# Substitutions in a minibinder against a bacterial glyoxalase

The target was a bacterial glyoxalase: MKKLFQTSSLVSVLNVSDYTVALTWYSAWLGEPDETPMDGMAEWRIADNAWLQLDATAETVKPSAAIIGVNNLAACRTALLEAGIAVGEIQDWEVVLSCDLHDPDGNQISLAQIISQQ

The starting minibinder was: NPPASDSLAGPGSPAFAAWLFNELNQEVLDNLARKYREARARGDEALAAEVLRKYFAVERAIDRRLGEKGMPRTIEEVKAFHRELLALVN

This is the structural model for those sequences.
């Protein structure tokens, strides 16, 4: 199947039930939002053309997830723990290291570091 | 289904496997593209041609894997395919 059109960006939307609680949790490791498009919504630019968005405006909240690549997972995990954020153990899969966060609504953030085999 | 493998995007999930497959494949292709540019910049046309052949062989292998078996659903499936790709470029 051939791609029918060009794309330029992606926003990963995480629905949250309590905007202030979620904003505090995400800001503890992402810093202040890069954009606040409207009341109940915040965004961070986590990579070129890639955004993470909190959205408290949805009527129903079901947990979803994002996978975020990082260059030094051990350092990221240490920083998260120092910021008071619960984070899983680093799992070593040889080609990738991973660990997981769960936000207050159960949204999963998987942090992963590719381990080059070349 | 309480283990991390039942999560939406944890390392046991098909979503994680798909992400990893794409990342590792892109790394292989990016490395070949870099080697091609370096060979061309040196005027090493024999090496440039060899690297380009490997680049297309990798692309064909990726397309064949997807067409015959679909997207890998586990990290172990991704690792097995990655070993096949590395064998093509060595």
């Amino acid at each position: 199947m051939k791609k029918l059109f060009q794309t330029s960006s992606l926003v990963s939307v995480l629905n949250v039930s309590d905007y202030t609680v979620a904003l505090t949790w995400y800001s503890a490791w992402l810093g202040e939002p890069d954009e606040t498009p409207m009341d109940g919504m915040a965004e961070w630019r986590i990579a070129d053309n890639a955004w993470l968005q909190l959205d408290a405006t949805a009527e129903t909240v079901k947990p979803s997830a994002a996978i975020i690549g990082v260059n030094n997972l051990a350092a990221c995990r240490t920083a998260l723990l120092e910021a008071g954020i619960a984070v899983g153990e680093i799992q070593d899969w040889e080609v990738v290291l991973s660990c997981d966060l769960h936000d207050p609504d159960g949204n999963q953030i998987s942090l992963a570091q590719i381990i080059s085999q070349q | 289904n309480p283990p991390a493998s039942d999560s939406l995007a944890g390392p046991g999930s098909p979503a994680f496997a798909a992400w990893l497959f794409n990342e590792l494949n892109q790394e292989v292709l990016d490395n070949l593209a870099r080697k091609y540019r370096e060979a061309r910049a040196r005027g090493d046309e024999a090496l440039a041609a060899e690297v380009l052949r490997k680049y297309f062989a990798v692309e064909r292998a990726i397309d064949r894997r997807l067409g015959e078996k679909g997207m890998p659903r586990t990290i172990e499936e991704v690792k097995a395919f990655h070993r096949e790709l590395l064998a093509l470029v060595n």

Nothing was measured in a laboratory; every structure and outcome here was a computational prediction.

## Candidate 1: E27D/N31S

When the binder carried E27D/N31S, its predicted affinity rose above that of the starting design. In helix 1, the shorter D27 kept the hydrogen bond to target S116 and added contact with target I114, while S31 preserved the bond to target Q118. Binder H82 loosened against target Q117. Shorter polar side chains may have fitted this target loop better, although neither was tested alone. The candidate became the incumbent.

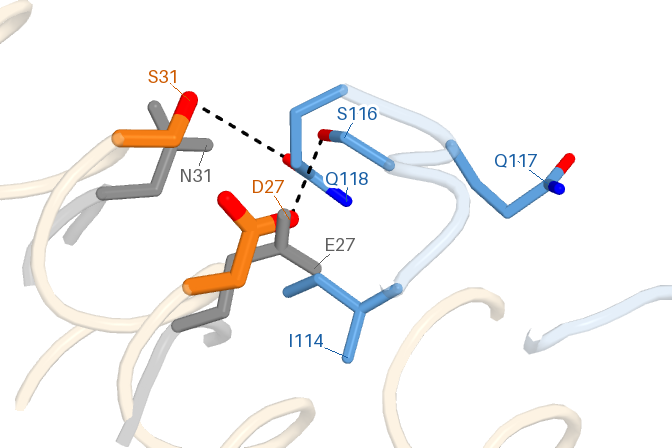
E27D/N31S beside target I114, S116 and Q118, with old side chains in gray, new ones in orange and target residues in blue. Each close-up shows one of several predicted models, with close polar atoms joined by dashes; a bond that most other predictions lack is treated as absent in the text.

## Candidate 2: L24R/I75E

Predicted binding strength for the L24R/I75E variant was far lower than for the incumbent. Binder L24 had rested against target V95 and I114, and binder I75 against target W93. The variant could not be placed reliably, so its contacts were unknown. Putting charges on these nonpolar surfaces probably cost hydrophobic contact, and both substitutions were discarded.

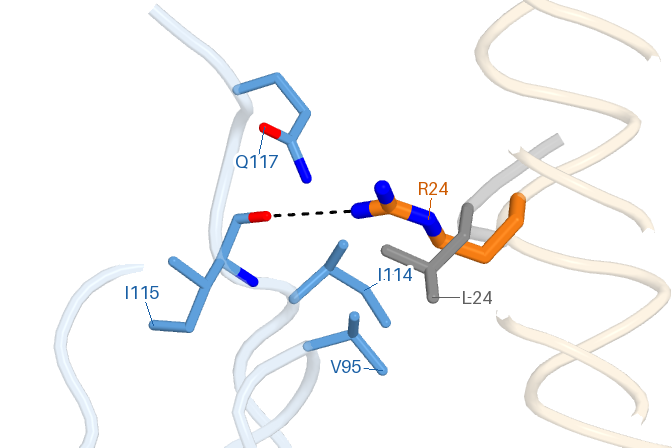
L24R with target V95, I114, I115 and Q117.

## Candidate 3: R40K/H82Y/V89I

By the model's reckoning, R40K/H82Y/V89I made a stronger binder than the incumbent. Where H82 in helix 3 had only grazed target V95 and Q117, Y82 lay against both and hydrogen-bonded to the Q117 backbone. Binder D27 gained hydrogen bonds to target Q118 as binder S31 eased away from it, and binder W19 reached target G69.

K40 had no stable target contact and I89 remained marginal, so the longer reach of tyrosine was the likeliest explanation, though it was not isolated. All three substitutions were carried forward.

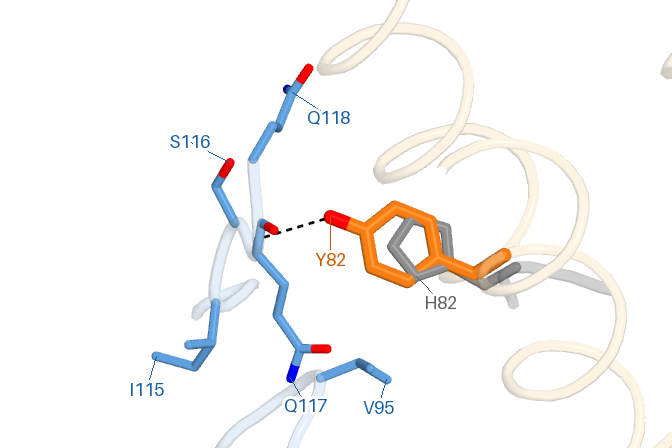
H82Y with target V95 and the stretch from I115 to Q118.

## Candidate 4: A9S/F16L

With A9S/F16L, the binder was predicted to hold the target much less tightly. F16 had covered target I67, V96, S98 and A112, a strand surface that L16 only skimmed. S9 retained the backbone hydrogen bond to target S110 but lost the one to Q108, along with contact with I67. Binder P11 gained target Q91. Leucine was plausibly too small to replace the ring, and the pair was dropped.

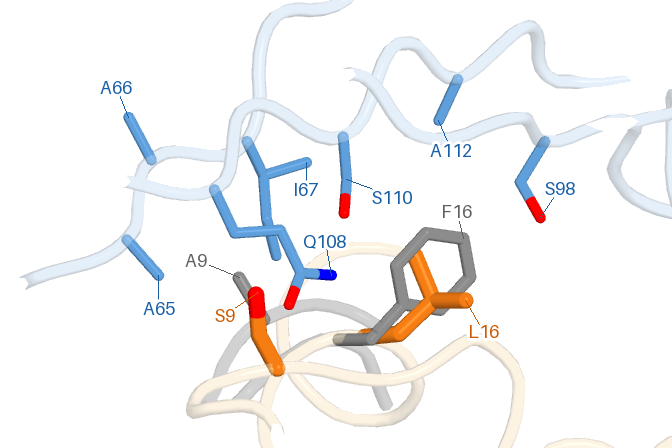
A9S/F16L with target I67, S98, Q108, S110 and A112.

## Candidate 5: L20I/I89V

Computed binding went down with L20I/I89V. L20 had touched target V95 and V96, whereas I20 reached only V96; binder position 89 stayed at the fringe of target Q118. Hydrogen bonds from binder S7 to target Q108 and from binder D27 to target Q118 disappeared, although binder S31 regained contact with Q118. Branching nearer the backbone at position 20 may have shifted helix 1. The incumbent stood.

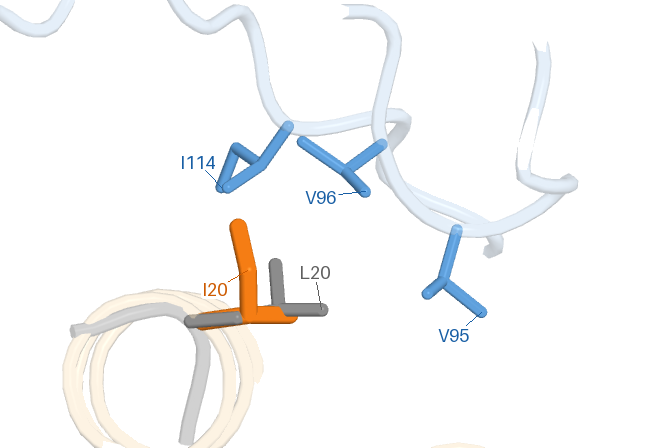
L20I with target V95, V96 and I114.

## Candidate 6: A49E/R73E

Once the binder carried A49E/R73E, its predicted affinity rose. Neither position 49 in helix 2 nor position 73 in a loop made lasting contact with the target, before or after, so the contacts did not explain the gain. An effect of the added negative charge on the fold or on long-range electrostatics was conceivable. Both substitutions joined the incumbent.

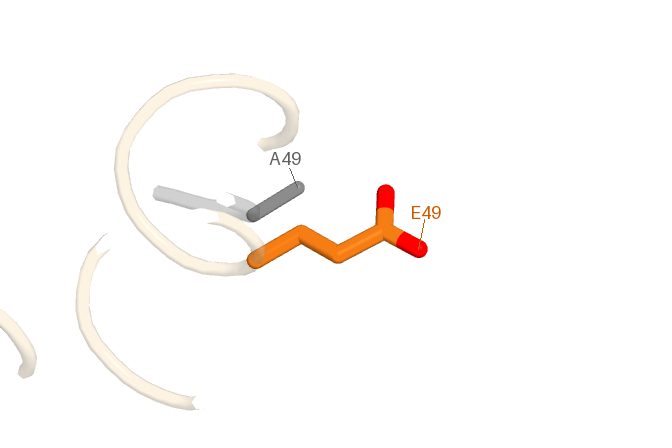
A49E, with no target residue near enough to be drawn.

## Candidate 7: D27E/L86A

Modelled binding strength for D27E/L86A was far below the incumbent's. D27 had lain against target I114 and hydrogen-bonded to S116 and Q118; the longer E27 merely brushed I114 and S116. A86 gave up the contacts that leucine had made with target Q117 and Q118. The target's terminal loop thus lost support from helices 1 and 3 together, which probably explained the size of the fall. Neither substitution was kept.

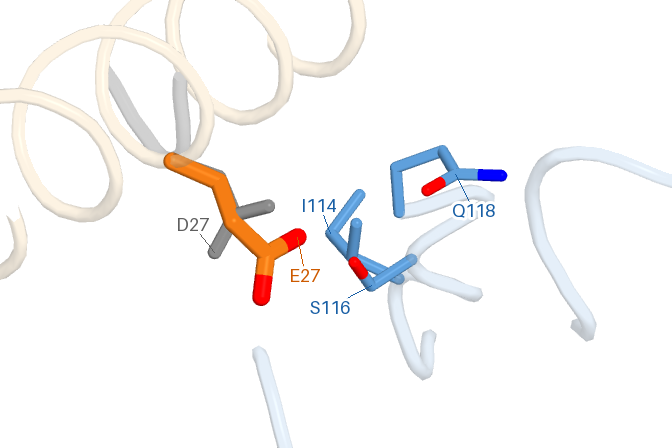
D27E with target I114, S116 and Q118.

## Candidate 8: L24F/I75T

The model rated the L24F/I75T variant a much weaker binder than the incumbent. F24 still met target V95 and I114, T75 still met target W93, and binder P11 added target Q91, so the contacts offered no clear cause. Phenylalanine may have been too bulky, or threonine too small and polar for the indole ring. The incumbent was retained.

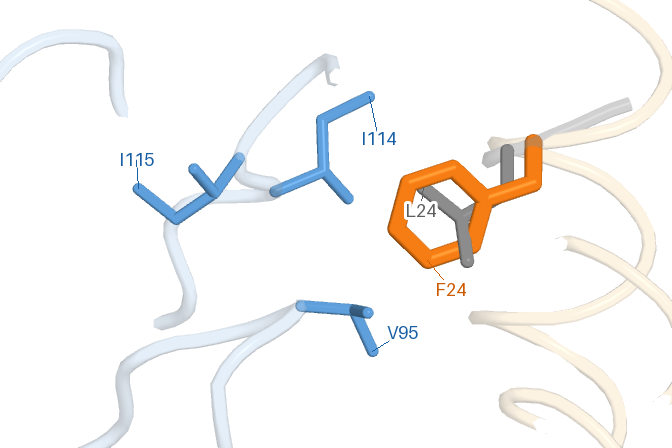
L24F with target V95, I114 and I115.

## Candidate 9: E23D/Y82N

With E23D/Y82N, the binder appeared in the prediction to bind far less tightly. D23 made fuller contact with target I114 than E23 had, and binder W19 added target V96. N82, however, scarcely reached target V95 and Q117 and lacked tyrosine's hydrogen bond to the Q117 backbone. This was consistent with a need for a long aromatic side chain at position 82, though D23 could have contributed. The pair was set aside.

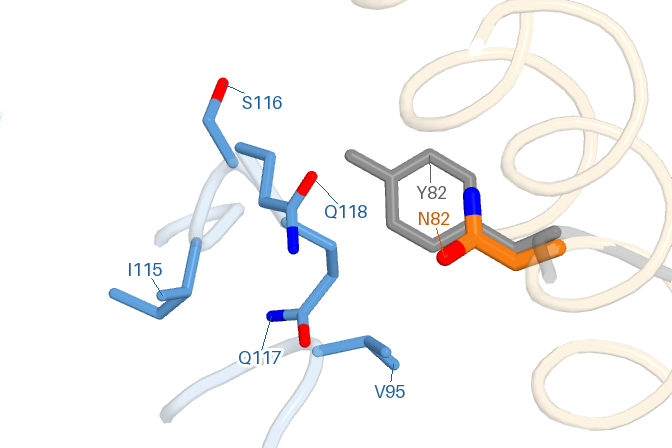
Y82N with target V95, S116, Q117 and Q118.

## Candidate 10: A9E/V28H

Predicted binding dropped sharply with A9E/V28H. A9 had sat against target I67 while its backbone hydrogen-bonded to Q108 and S110; E9 kept only a faint touch on Q108. H28 exchanged a marginal contact with target Q118 for one with Q117. Binder D27 also lost its bonds to target Q118, and binder Y82 its contact with target V95. A large charged residue may have lifted the binder's loop off the strands. Neither substitution was adopted.

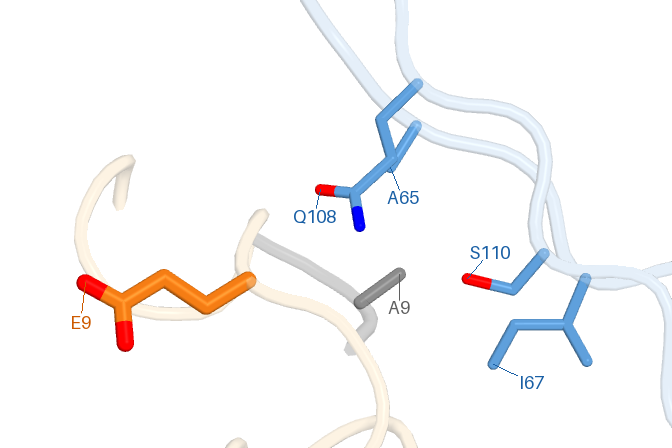
A9E with target A65, I67, Q108 and S110.

## Candidate 11: A9L/E23I

When the binder carried A9L/E23I, its computed affinity fell steeply. L9 spread over target A65, A66 and I67, and I23 settled against target I114, which E23 had only grazed. Yet the backbone hydrogen bonds from position 9 to target Q108 and S110 were gone. Extra nonpolar contact apparently could not repay their loss, and the incumbent remained.

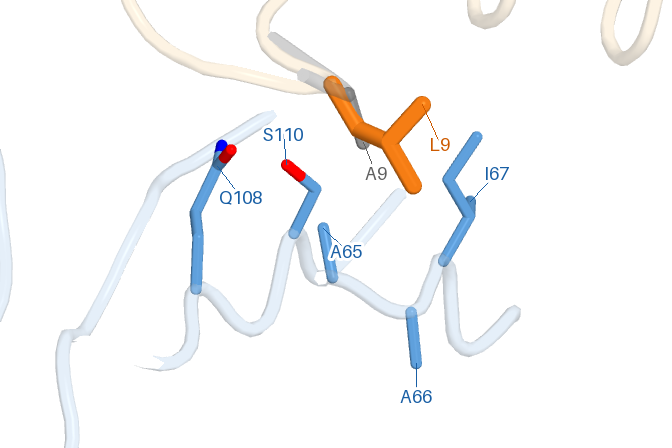
A9L with target A65, A66, I67, Q108 and S110.

## Candidate 12: A9F/S31D

Expected binding strength for A9F/S31D was lower than for the incumbent. F9 lay against target S64, A65 and Q108, without alanine's backbone hydrogen bonds or its contact with target I67. Binder L8 lost its hold on S64 and A65, suggesting that the ring had displaced its neighbour. D31, like serine, hardly met target Q118. The candidate was not taken forward.

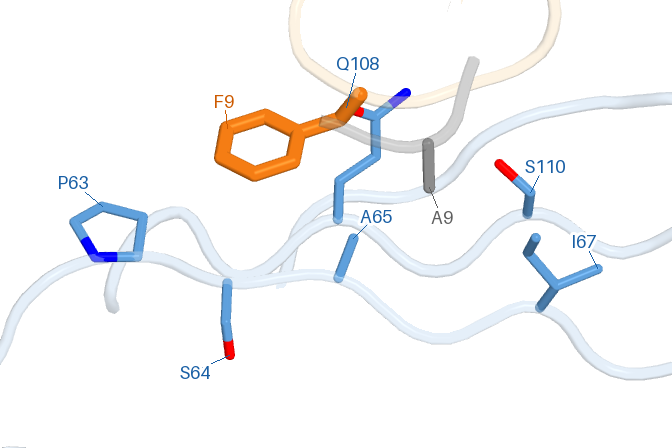
A9F with target S64, A65, I67, Q108 and S110.

## Candidate 13: P2L/L20M/K79R

By the model's estimate, P2L/L20M/K79R gave a far weaker binder than the incumbent. R79 preserved lysine's salt bridge to target E94 but lost the hydrogen bond to the backbone of target W93 and the contact with V95. M20 touched target V96 as leucine had, and position 2 stayed outside the interface. Arginine's broad head may have fitted this loop poorly, although a cost from the flexible methionine could not be excluded. None was kept.

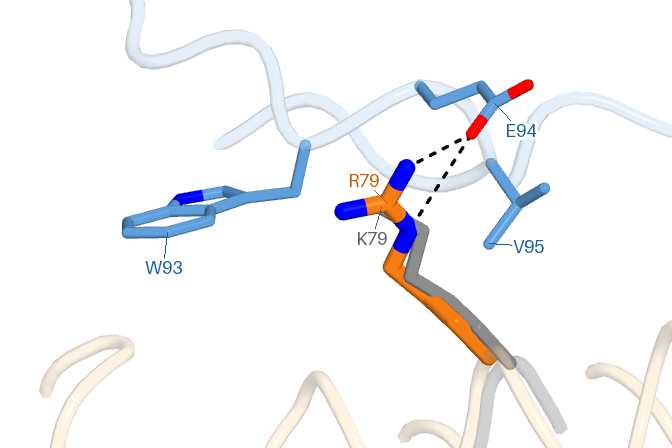
K79R with target W93, E94 and V95.

## Candidate 14: W19V/D27S/V28H

With W19V/D27S/V28H, the binder was modelled as binding much less tightly, and no dependable arrangement of the complex emerged. W19 had spanned target I67, G69, A112 and I114, D27 had bonded to target S116 and Q118, and V28 had been peripheral. Removing a broad hydrophobic ring together with a polar anchor was probably more than the interface could bear. The incumbent was unchanged.

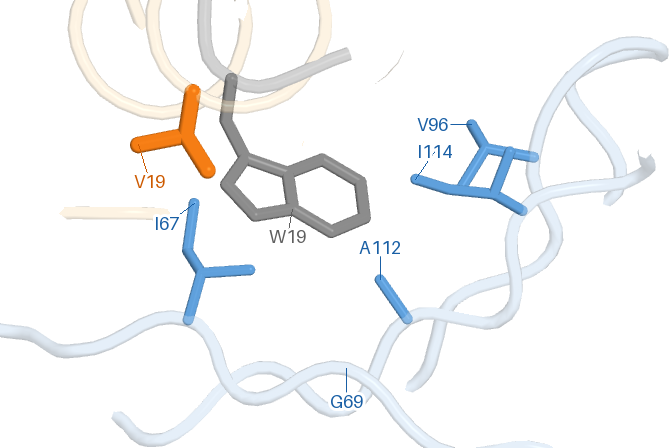
W19V with target I67, G69, V96, A112 and I114.

## Candidate 15: A9S/A15K/K79R

Computed binding declined with A9S/A15K/K79R. This time S9 kept alanine's contacts and added a hydrogen bond to target S110, so serine did not invariably dislodge the loop. K15, like A15, only brushed target I67. R79 held target E94 and V95 but again lacked the bond to the W93 backbone, a loss common to both arginine candidates and a possible cause. All three substitutions were dropped.

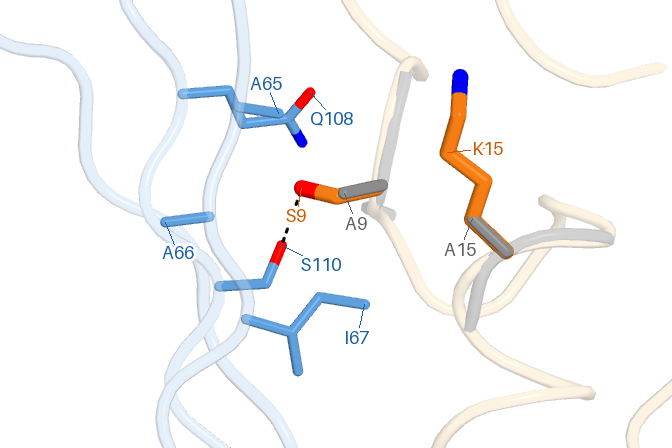
A9S/A15K with target A65, I67, Q108 and S110.

## Candidate 16: P11S/D27I

When the binder carried P11S/D27I, its predicted affinity fell a long way. S11 stayed against target W93 and gained a hydrogen bond to Q91. I27 touched target I114, S116 and Q118 but made none of aspartate's hydrogen bonds. Binder L20 and S31 gained contact with target I114 and Q118, respectively, while binder Y82 lost its packing against target Q117. The missing bonds, or a looser loop without proline, could have been responsible. The incumbent stood.

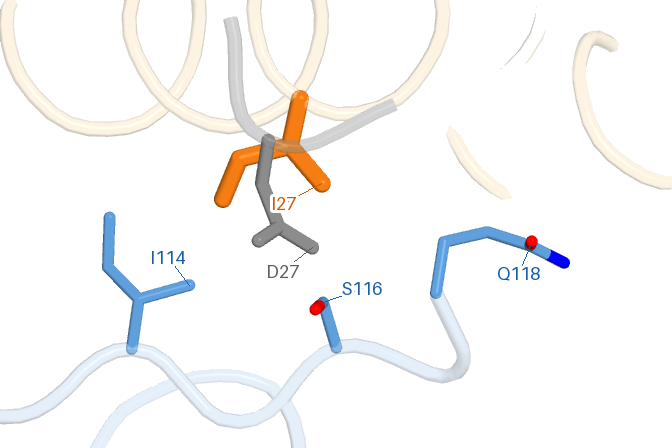
D27I with target I114, S116 and Q118.

## Candidate 17: N1V/P11A/K79V

Predicted binding strength for N1V/P11A/K79V was much lower than for the incumbent. V79 retained only target V95, forfeiting the salt bridge to E94 and the bond to the W93 backbone. A11 still met target W93, and position 1 had no stable contact. Binder D27 lost its bonds to target Q118 as binder S31 moved against that residue. Loss of lysine's charge and reach seemed the likeliest cause, and the candidate was discarded.

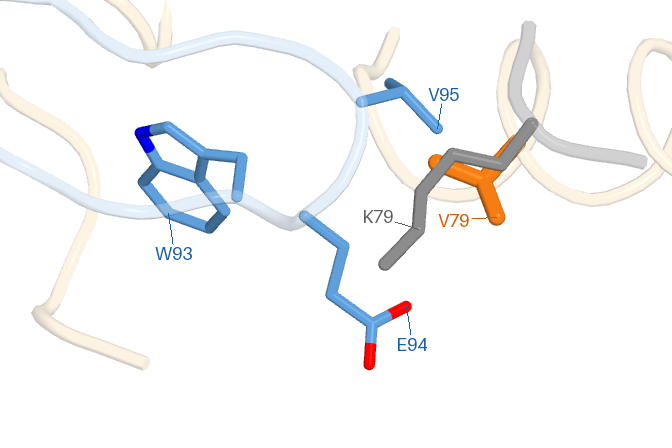
K79V with target W93, E94 and V95.

## Candidate 18: L8Y/F16R/K79G

The model judged L8Y/F16R/K79G a far weaker binder than the incumbent and could not position it with confidence. L8 had lain against target S64 and A65, F16 had covered the largely nonpolar strand surface, and K79 had gripped target W93, E94 and V95. A charge at position 16 and a missing side chain at 79 were both plausible liabilities, inseparable from the bulkier Y8. None was retained.

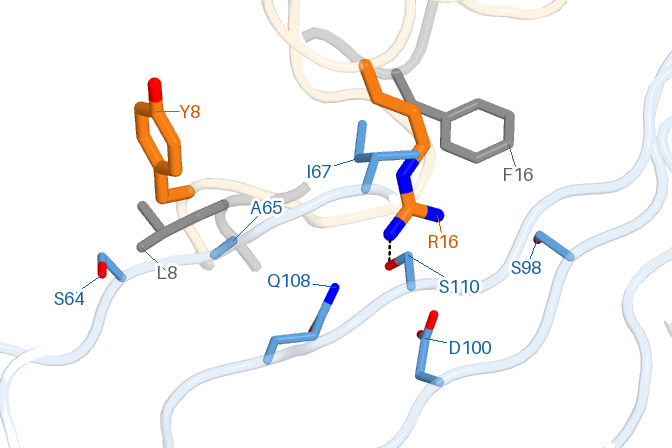
F16R/L8Y with target S64, A65, I67, S98, D100, Q108 and S110.

## The final design

The best design was candidate 6, which carried E27D/N31S/R40K/A49E/R73E/H82Y/V89I. It was predicted to bind far more strongly than the starting design, through a confidently modelled interface.

Its sequence was: NPPASDSLAGPGSPAFAAWLFNELNQDVLDSLARKYREAKARGDEALAEEVLRKYFAVERAIDRRLGEKGMPETIEEVKAFYRELLALIN

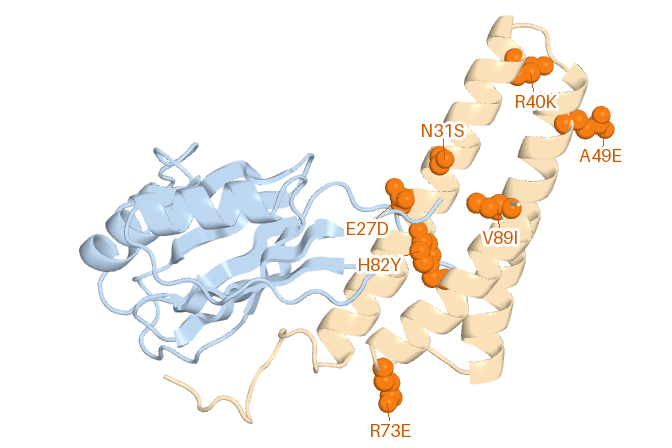
The whole final complex, with the target in pale blue, the binder in pale orange and side chains that differ from the start as orange spheres.

## What the target wanted from a binder

On the target's strands, the predictions favored large aromatic side chains, binder F16 and W19, over target I67 and A112, with leucines at binder positions 20 and 24 against target V95, V96 and I114. Alongside them, binder L8 and A9 supplied backbone hydrogen bonds to target Q108 and S110. Position 9 seemed to need a small residue, since glutamate, leucine and phenylalanine all lost those bonds.

At the target's W93 to V95 loop, the favored residues were binder P11 and I75 against the indole, and K79, which combined a salt bridge with a bond to the target backbone. At the target's S116 to Q118 tail, they were the short, hydrogen-bonding D27, the long, hydroxyl-bearing Y82 and the nonpolar L86.

The predictions argued against charges on the hydrophobic patches, bulk at position 9, smaller replacements for the aromatic residues, and nonpolar contact gained at the expense of hydrogen bonds. Even candidates with conservative exchanges such as D27E, K79R or L20I fared worse. Because substitutions always came in groups, each single-position preference remained an inference.